Researcher: The target is dihydrofolate reductase from Mycoplasmatota: MISIIVAISQNGVIGKGKELPWNYPEDLRYFKQVTSYHTVVMGRTTFEGIVSRLHQPLPNRHNVVVSKNPNWHYPNVTVVHDYQKFLKTPHPDEVFIIGGRNIYQEALPFAKRLYITHIHRHYEGDIYFPEVDFSQFRLIKETFCDEISFCVYERIDSN

The starting design is a 71-residue minibinder: MDYERLRKLAEAALEARRRGDPEAYERALRELREALEKVESEEIRRSLRYFFEKYDDPDDILMYLAFYGER

Folding the sequences together gives this model.
């Protein structure tokens, strides 16, 4: 099952350069709790940002990096060169798409669940989440925490 | 620099937990709490302190640094 997890400001921002423009510790703890011991999938730019700060892949997860470069590798990381083929492959375990923008955009048609942290404030940024047709999804869980909401949306089956 | 020490201490705590060494775990956590008070950025120091006061889990430090660590 393909899932997306993302935090989005009221004005649609998901990033500013290589950083998040906000600081919500509870959102990062939520991200940890949801994604631990699962597969996480990200673009090379997102992965390199994590490694530049952490000097390792995200711990306690199977890290998958999307890269068209056939020579790109990193220890203990699975590389995907054909992202569309990966997305079309059946995934019996839950796989979390964690960014960035282009990786989210390509995954959206395949996503069964959207884990969206709605940040109820405007933030300045230059990276935006792609538009989502929420009429294709049902809200199945909502948790409020101060100025953020943790929402889980599930795709409505066409059959 | 500040975040390298925090990262290494959080990693040491997680490794000690993984191998079942509670004395090494508590030592790494104590050093991590001391190191976090030396963080120059007030915003980052407050966030890290909040995690320890509420959850006391070194894994939260690594998750925080992965996305908010200095570049």
């Amino acid at each position: 099952m393909i899932s997306i997890i993302v935090a989005i400001s009221q004005n649609g921002v998901i990033g500013k350069g290589k950083e998040l423009p906000w600081n919500y510790p509870e959102d990062l703890r939520y991200f940890k709790q949801v994604t631990s011991y699962h597969t996480v999938v990200m673009g090379r730019t997102t992965f390199e940002g994590i490694v530049s700060r952490l000097h390792q892949p995200l711990p306690n997860r199977h890290n998958v990096v999307v890269s068209k470069n056939p020579n790109w590798h990193y220890p203990n990381v699975t590389v995907v060169h054909d992202y569309q083929k990966f997305l079309k492959t059946p995934h019996p375990d839950e796989v979390f798409i964690i960014g960035g923008r282009n990786i989210y955009q390509e995954a959206l048609p395949f996503a069964k669940r959207l884990y969206i942290t709605h940040i109820h404030r405007h933030y300045e940024g230059d990276i935006y989440f792609p538009e989502v047709d929420f009429s294709q999804f049902r809200l199945i869980k909502e948790t409020f925490c101060d100025e953020i909401s943790f929402c889980v949306y599930e795709r409505i089956d066409s059959n | 620099m500040d975040y390298e020490r925090l990262r290494k201490l959080a990693e040491a705590a997680l490794e000690a937990r993984r191998r079942g060494d509670p004395e090494a775990y508590e030592r790494a956590l104590r050093e991590l709490r001391e190191a976090l008070e030396k963080v120059e950025s007030e915003e980052i120091r407050r966030s890290l302190r909040y995690f320890f006061e509420k959850y006391d889990d070194p894994d939260d430090i690594l998750m925080y640094l992965a996305f908010y660590g200095e570049r």

Where does it sit?

Modeller: Binder helix 4 lies against a hydrophobic patch formed by the target's Leu28, Phe31, Ile50, Leu54 and Leu58. Helix 3 and the loop after it run along the target's Asn23, Pro25, Glu26, Arg29 and Lys32, while helix 1 reaches target His55 and Gln56. All structures and outcomes here are computed, so statements about binding describe predicted interface quality, untested by experiment.

Researcher: With that design as the baseline, what does Met63 to Val do in binder helix 4?

Modeller: It is expected to enhance affinity, and this mutant becomes the baseline. Methionine rests against the target's Phe31, Lys32 and Leu58; valine keeps the first two and trades Leu58 for Leu28. Binder Leu14 also meets target Pro59, although binder Lys54 and Tyr55 lose their polar links to target Glu26. A shorter hydrophobic side chain may let the helix settle more comfortably.

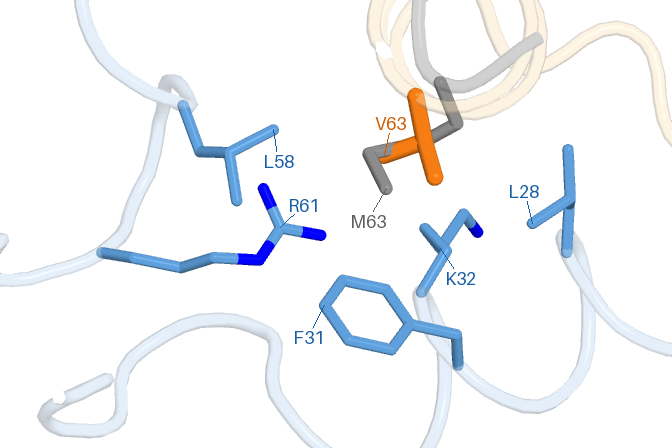
Met63 to Val, with the old side chain gray, the new one orange, and target Leu28, Phe31, Lys32 and Leu58 blue. Dashes in these pictures mark polar contacts in a single prediction; the text counts only contacts that most of the models share.

Researcher: And Tyr68 to Leu, in the loop after helix 4?

Modeller: This too is expected to enhance affinity, so it is carried forward. Tyrosine touches the target's Leu20, Trp22, Asn23 and Leu28 and hydrogen-bonds to the Trp22 backbone, whereas leucine has no lasting contact. The backbone of binder Phe51 gains a hydrogen bond to target Arg29, but the contacts do not readily explain the improvement.

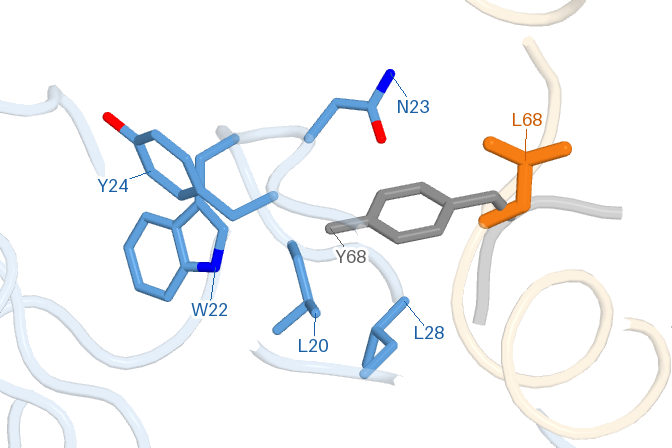
Tyr68 to Leu beside target Leu20, Trp22, Asn23 and Leu28.

Researcher: What about Asp56 to Gly, in the loop before helix 4?

Modeller: The mutation is expected to reduce affinity, and the baseline stands. Neither residue holds steady contact with the target, but nearby contacts shift, and binder Phe51 loses its backbone bond to target Arg29. Glycine may make the loop too flexible.

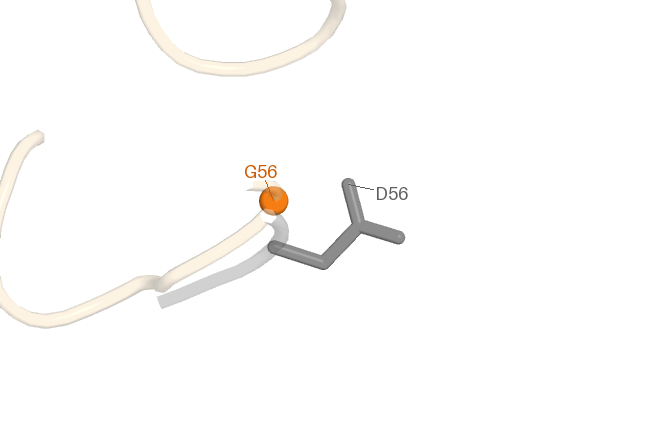
Asp56 to Gly, with no target residue near enough to draw.

Researcher: How does Ala66 to Val fare in helix 4?

Modeller: A large reduction in affinity is expected, so alanine stays. It nestles against the target's Ile50 and Leu54, with a backbone hydrogen bond to target Arg53. The mutant cannot be placed reliably on the target, perhaps because a branched side chain has no room here.

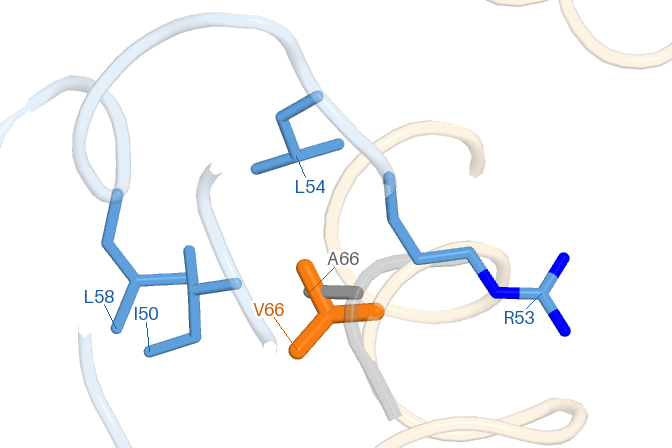
Ala66 to Val among target Ile50, Arg53, Leu54 and Leu58.

Researcher: And next door, Leu65 to Gln?

Modeller: That is expected to reduce affinity sharply and is dropped. Leucine only grazes the target's Arg53 and Leu54, yet the mutant has no dependable binding position. Such light contacts don't account for this; leucine may support the binder's own fold.

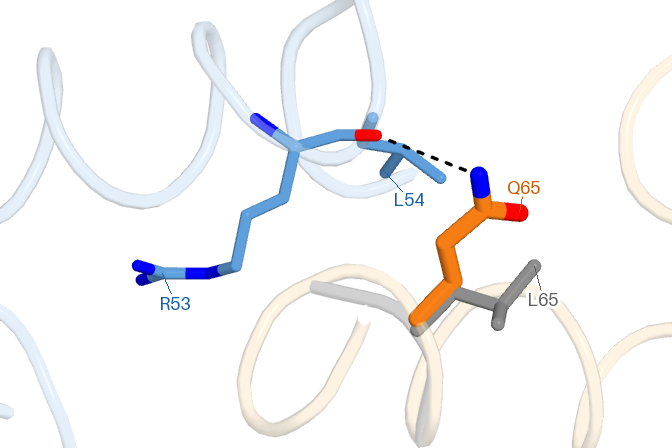
Leu65 to Gln near target Arg53 and Leu54.

Researcher: What happens with Phe51 to Val in helix 3?

Modeller: Enhanced affinity is expected, and valine joins the baseline. Phenylalanine lies against the target's Pro25 and Arg29, with a backbone bond to the latter; valine keeps only Pro25. Binder Tyr50 now hydrogen-bonds to that arginine through both backbone and side chain, while binder Asp60 loses its salt bridge to it. Less bulk may let the arginine settle beside the tyrosine.

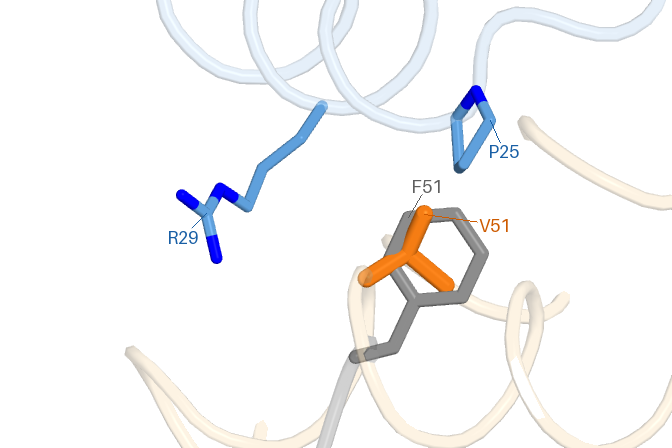
Phe51 to Val beside target Pro25 and Arg29.

Researcher: Back in helix 4, what does Val63 to Leu do?

Modeller: It is expected to reduce affinity greatly, so valine remains. Leucine keeps the target's Phe31 and Lys32 and also reaches Arg61, but binder Tyr50 loses its backbone bond to target Arg29. Since methionine also trails valine, this spot seems to suit a compact side chain.

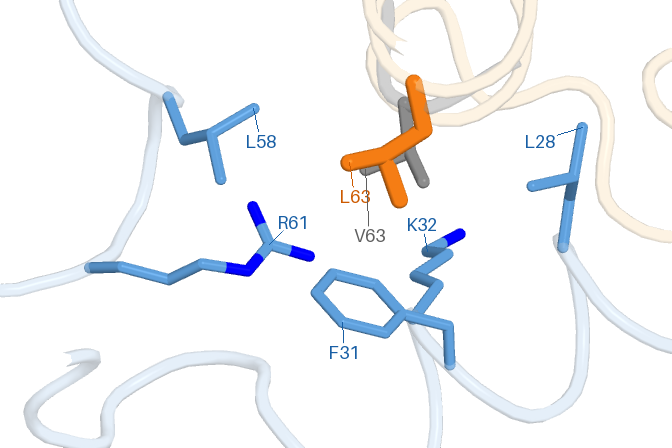
Val63 to Leu with target Phe31, Lys32 and Arg61.

Researcher: And Val51 to Trp in helix 3?

Modeller: Affinity is expected to fall steeply, and the mutant is set aside. Tryptophan adds the target's Glu26 and Arg29 to the Pro25 contact. However, binder Tyr50 stops packing against target Pro25 and Glu26, and binder Ser47 loses its hydrogen bond to target Asn23. As with phenylalanine, a large ring probably competes with its neighbours.

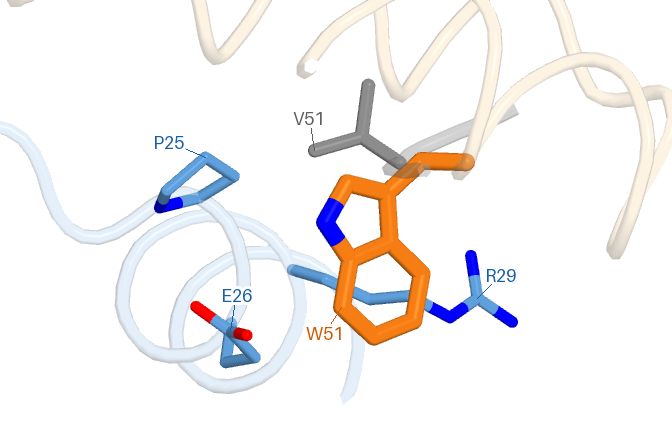
Val51 to Trp beside target Pro25, Glu26 and Arg29.

Researcher: What of Tyr50 to Phe, in the same helix?

Modeller: Expected affinity is about unchanged, and the baseline keeps tyrosine. Both rings cover the target's Pro25, Glu26 and Arg29, and the backbone bond survives. Only the side-chain hydrogen bond to that arginine disappears, suggesting that the hydroxyl adds little.

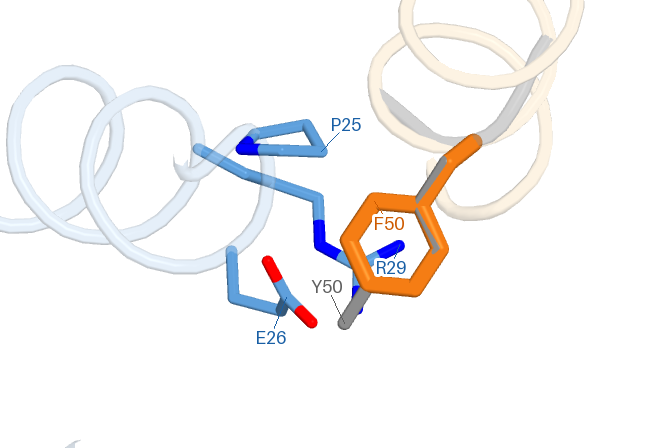
Tyr50 to Phe against target Pro25, Glu26 and Arg29.

Researcher: How about Asp59 to Ser in helix 4?

Modeller: This mutation is expected to reduce affinity substantially and is not kept. Aspartate leans on the target's Lys32, hydrogen-bonds to its Ser36 and forms a salt bridge with its Arg61. Serine merely brushes target Lys32 and Asn60, and probably lacks the charge and reach for this basic patch.

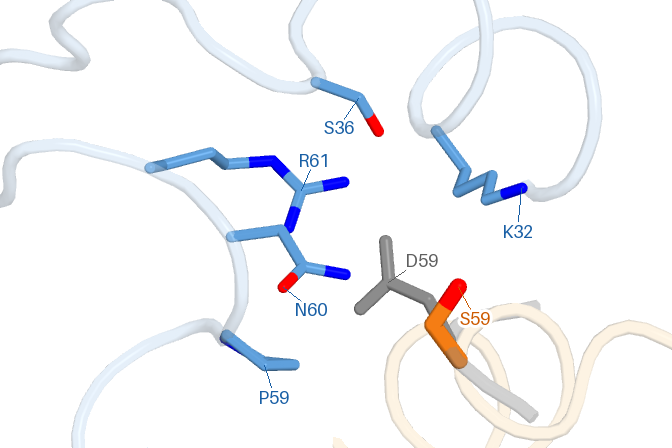
Asp59 to Ser among target Lys32, Ser36, Asn60 and Arg61.

Researcher: And Glu70 to Pro, in the binder's tail?

Modeller: Little change in affinity is expected, so glutamate stays. Proline removes a negative charge close to the target's Glu19 and skims its Arg53. Binder Arg71 gains a salt bridge to target Glu19, and the backbone bond to target Arg53 passes from binder Ala66 to Gly69. The gains and losses may cancel.

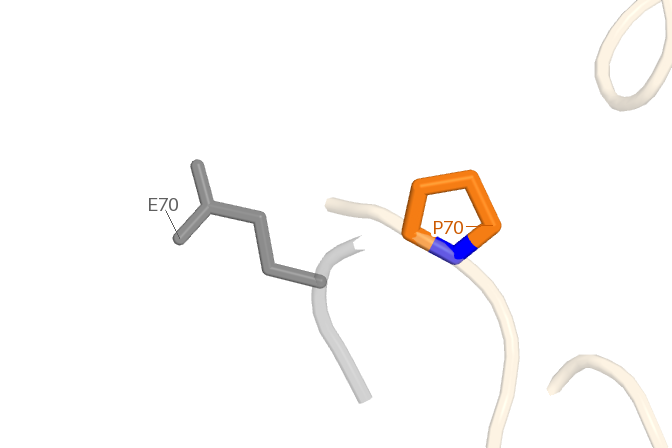
Glu70 to Pro, with the old binder overlaid on the new pose and no target residue close enough to draw.

Researcher: What does Ser47 to Leu do in helix 3?

Modeller: It is expected to reduce affinity severely, leaving the baseline as it is. Serine hydrogen-bonds to the target's Asn23 and sits against its Pro25, while the mutant yields no trustworthy arrangement of the complex. Leucine's side chain cannot make that bond and may also be too large.

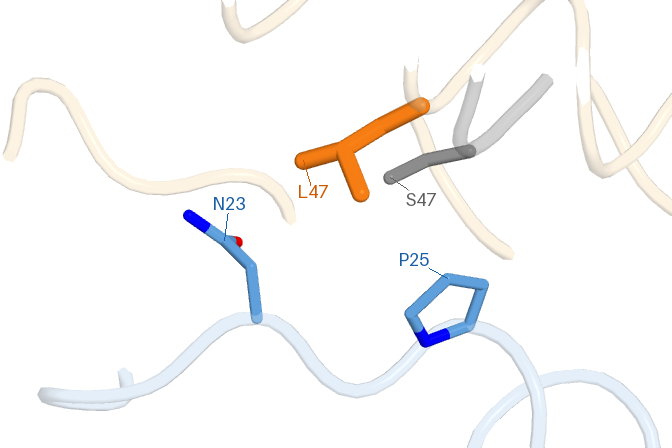
Ser47 to Leu near target Asn23 and Pro25.

Researcher: And Tyr64 to Lys in helix 4?

Modeller: Much lower affinity is expected, so tyrosine is retained. Both residues hydrogen-bond to the target's Asn23 and touch its Leu28, but lysine loses the ring's packing against target Asn23 and Pro25. Binder Glu43, Ser47 and Tyr50 lose contacts too. A flexible, charged chain seems a poor substitute for a broad ring here.

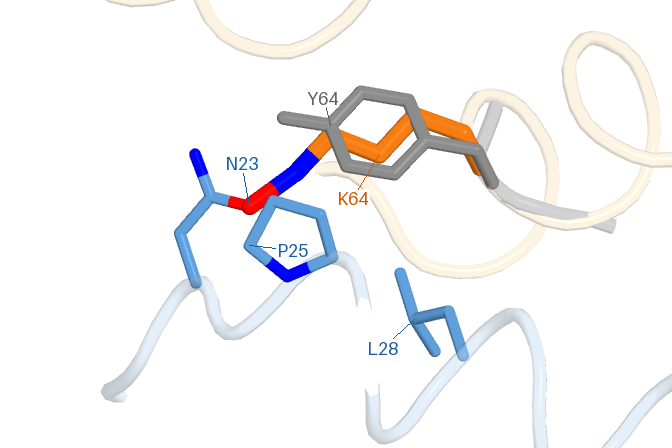
Tyr64 to Lys with target Asn23, Pro25 and Leu28.

Researcher: Further along that helix, what about Phe67 to Trp?

Modeller: The mutant's expected affinity roughly matches the baseline's, and phenylalanine stays. Tryptophan keeps the target's Leu28, Phe31 and Ile50 and extends to its Leu20, Thr46 and Ile98. The pocket apparently accepts a larger ring without rewarding it.

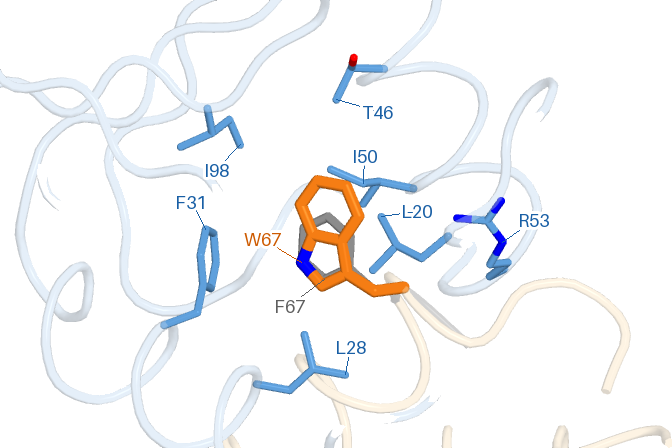
Phe67 to Trp among target Leu20, Leu28, Phe31, Thr46, Ile50 and Ile98.

Researcher: How does Asp57 to Tyr fare, in the loop before helix 4?

Modeller: It is expected to reduce affinity heavily and is discarded. Aspartate lies against the target's Lys32 and forms a salt bridge with it, whereas tyrosine makes only glancing contact. Binder Tyr55 also leaves target Gln33. The charge pair probably helps anchor this loop.

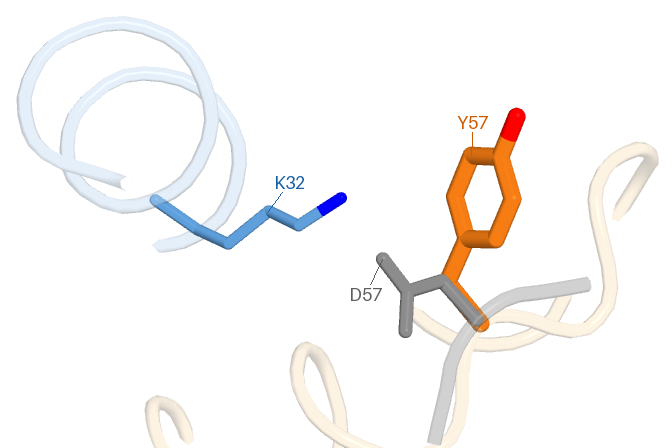
Asp57 to Tyr beside target Lys32.

Researcher: And Leu14 to Val in helix 1?

Modeller: Affinity is expected to stay about level, so the baseline keeps leucine. It rests on the target's Pro59, while valine only just reaches target Asn60. That peripheral packing appears to matter little.

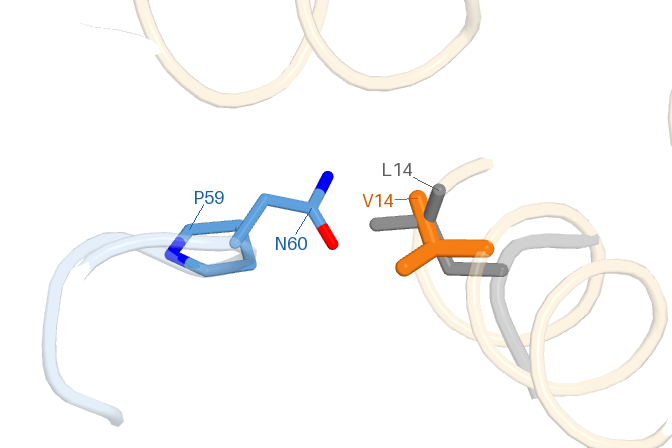
Leu14 to Val near target Pro59 and Asn60.

Researcher: Which design comes out best overall?

Modeller: The one combining Met63 to Val, Tyr68 to Leu and Phe51 to Val. Together they are expected to enhance affinity greatly over the start, and the interface is predicted with confidence. Its sequence is: MDYERLRKLAEAALEARRRGDPEAYERALRELREALEKVESEEIRRSLRYVFEKYDDPDDILVYLAFLGER

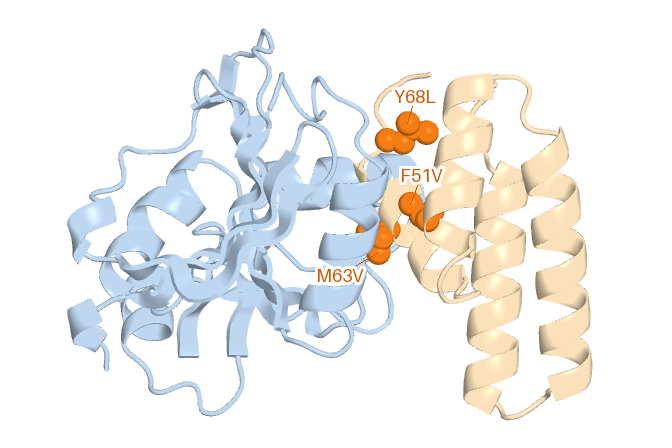
The final complex, with the target pale blue, the binder pale orange and the side chains that differ from the start as orange spheres.

Researcher: So what does this target want from a binder?

Modeller: The predictions favor a helix fitted closely to the target's hydrophobic patch, with compact valine at binder position 63, tiny alanine at 66, tyrosine at 64 and an aromatic ring at 67. Along the target's Asn23, Pro25 and Arg29, they favor small, polar serine at binder position 47, tyrosine or phenylalanine at 50, and valine over a large ring at 51. Binder Asp57 and Asp59 supply negative charge opposite the target's Lys32 and Arg61.

Away from close contact, the predictions prefer leucine to tyrosine at binder position 68, and argue against glycine at 56 or glutamine at 65. Above all, they weigh against adding bulk at 47, 51, 63 or 66, replacing the ring at 64 with lysine, or giving up the aspartate at 57 or 59. A side chain that touches more of the target does not necessarily improve predicted affinity, especially when its neighbours lose their own contacts.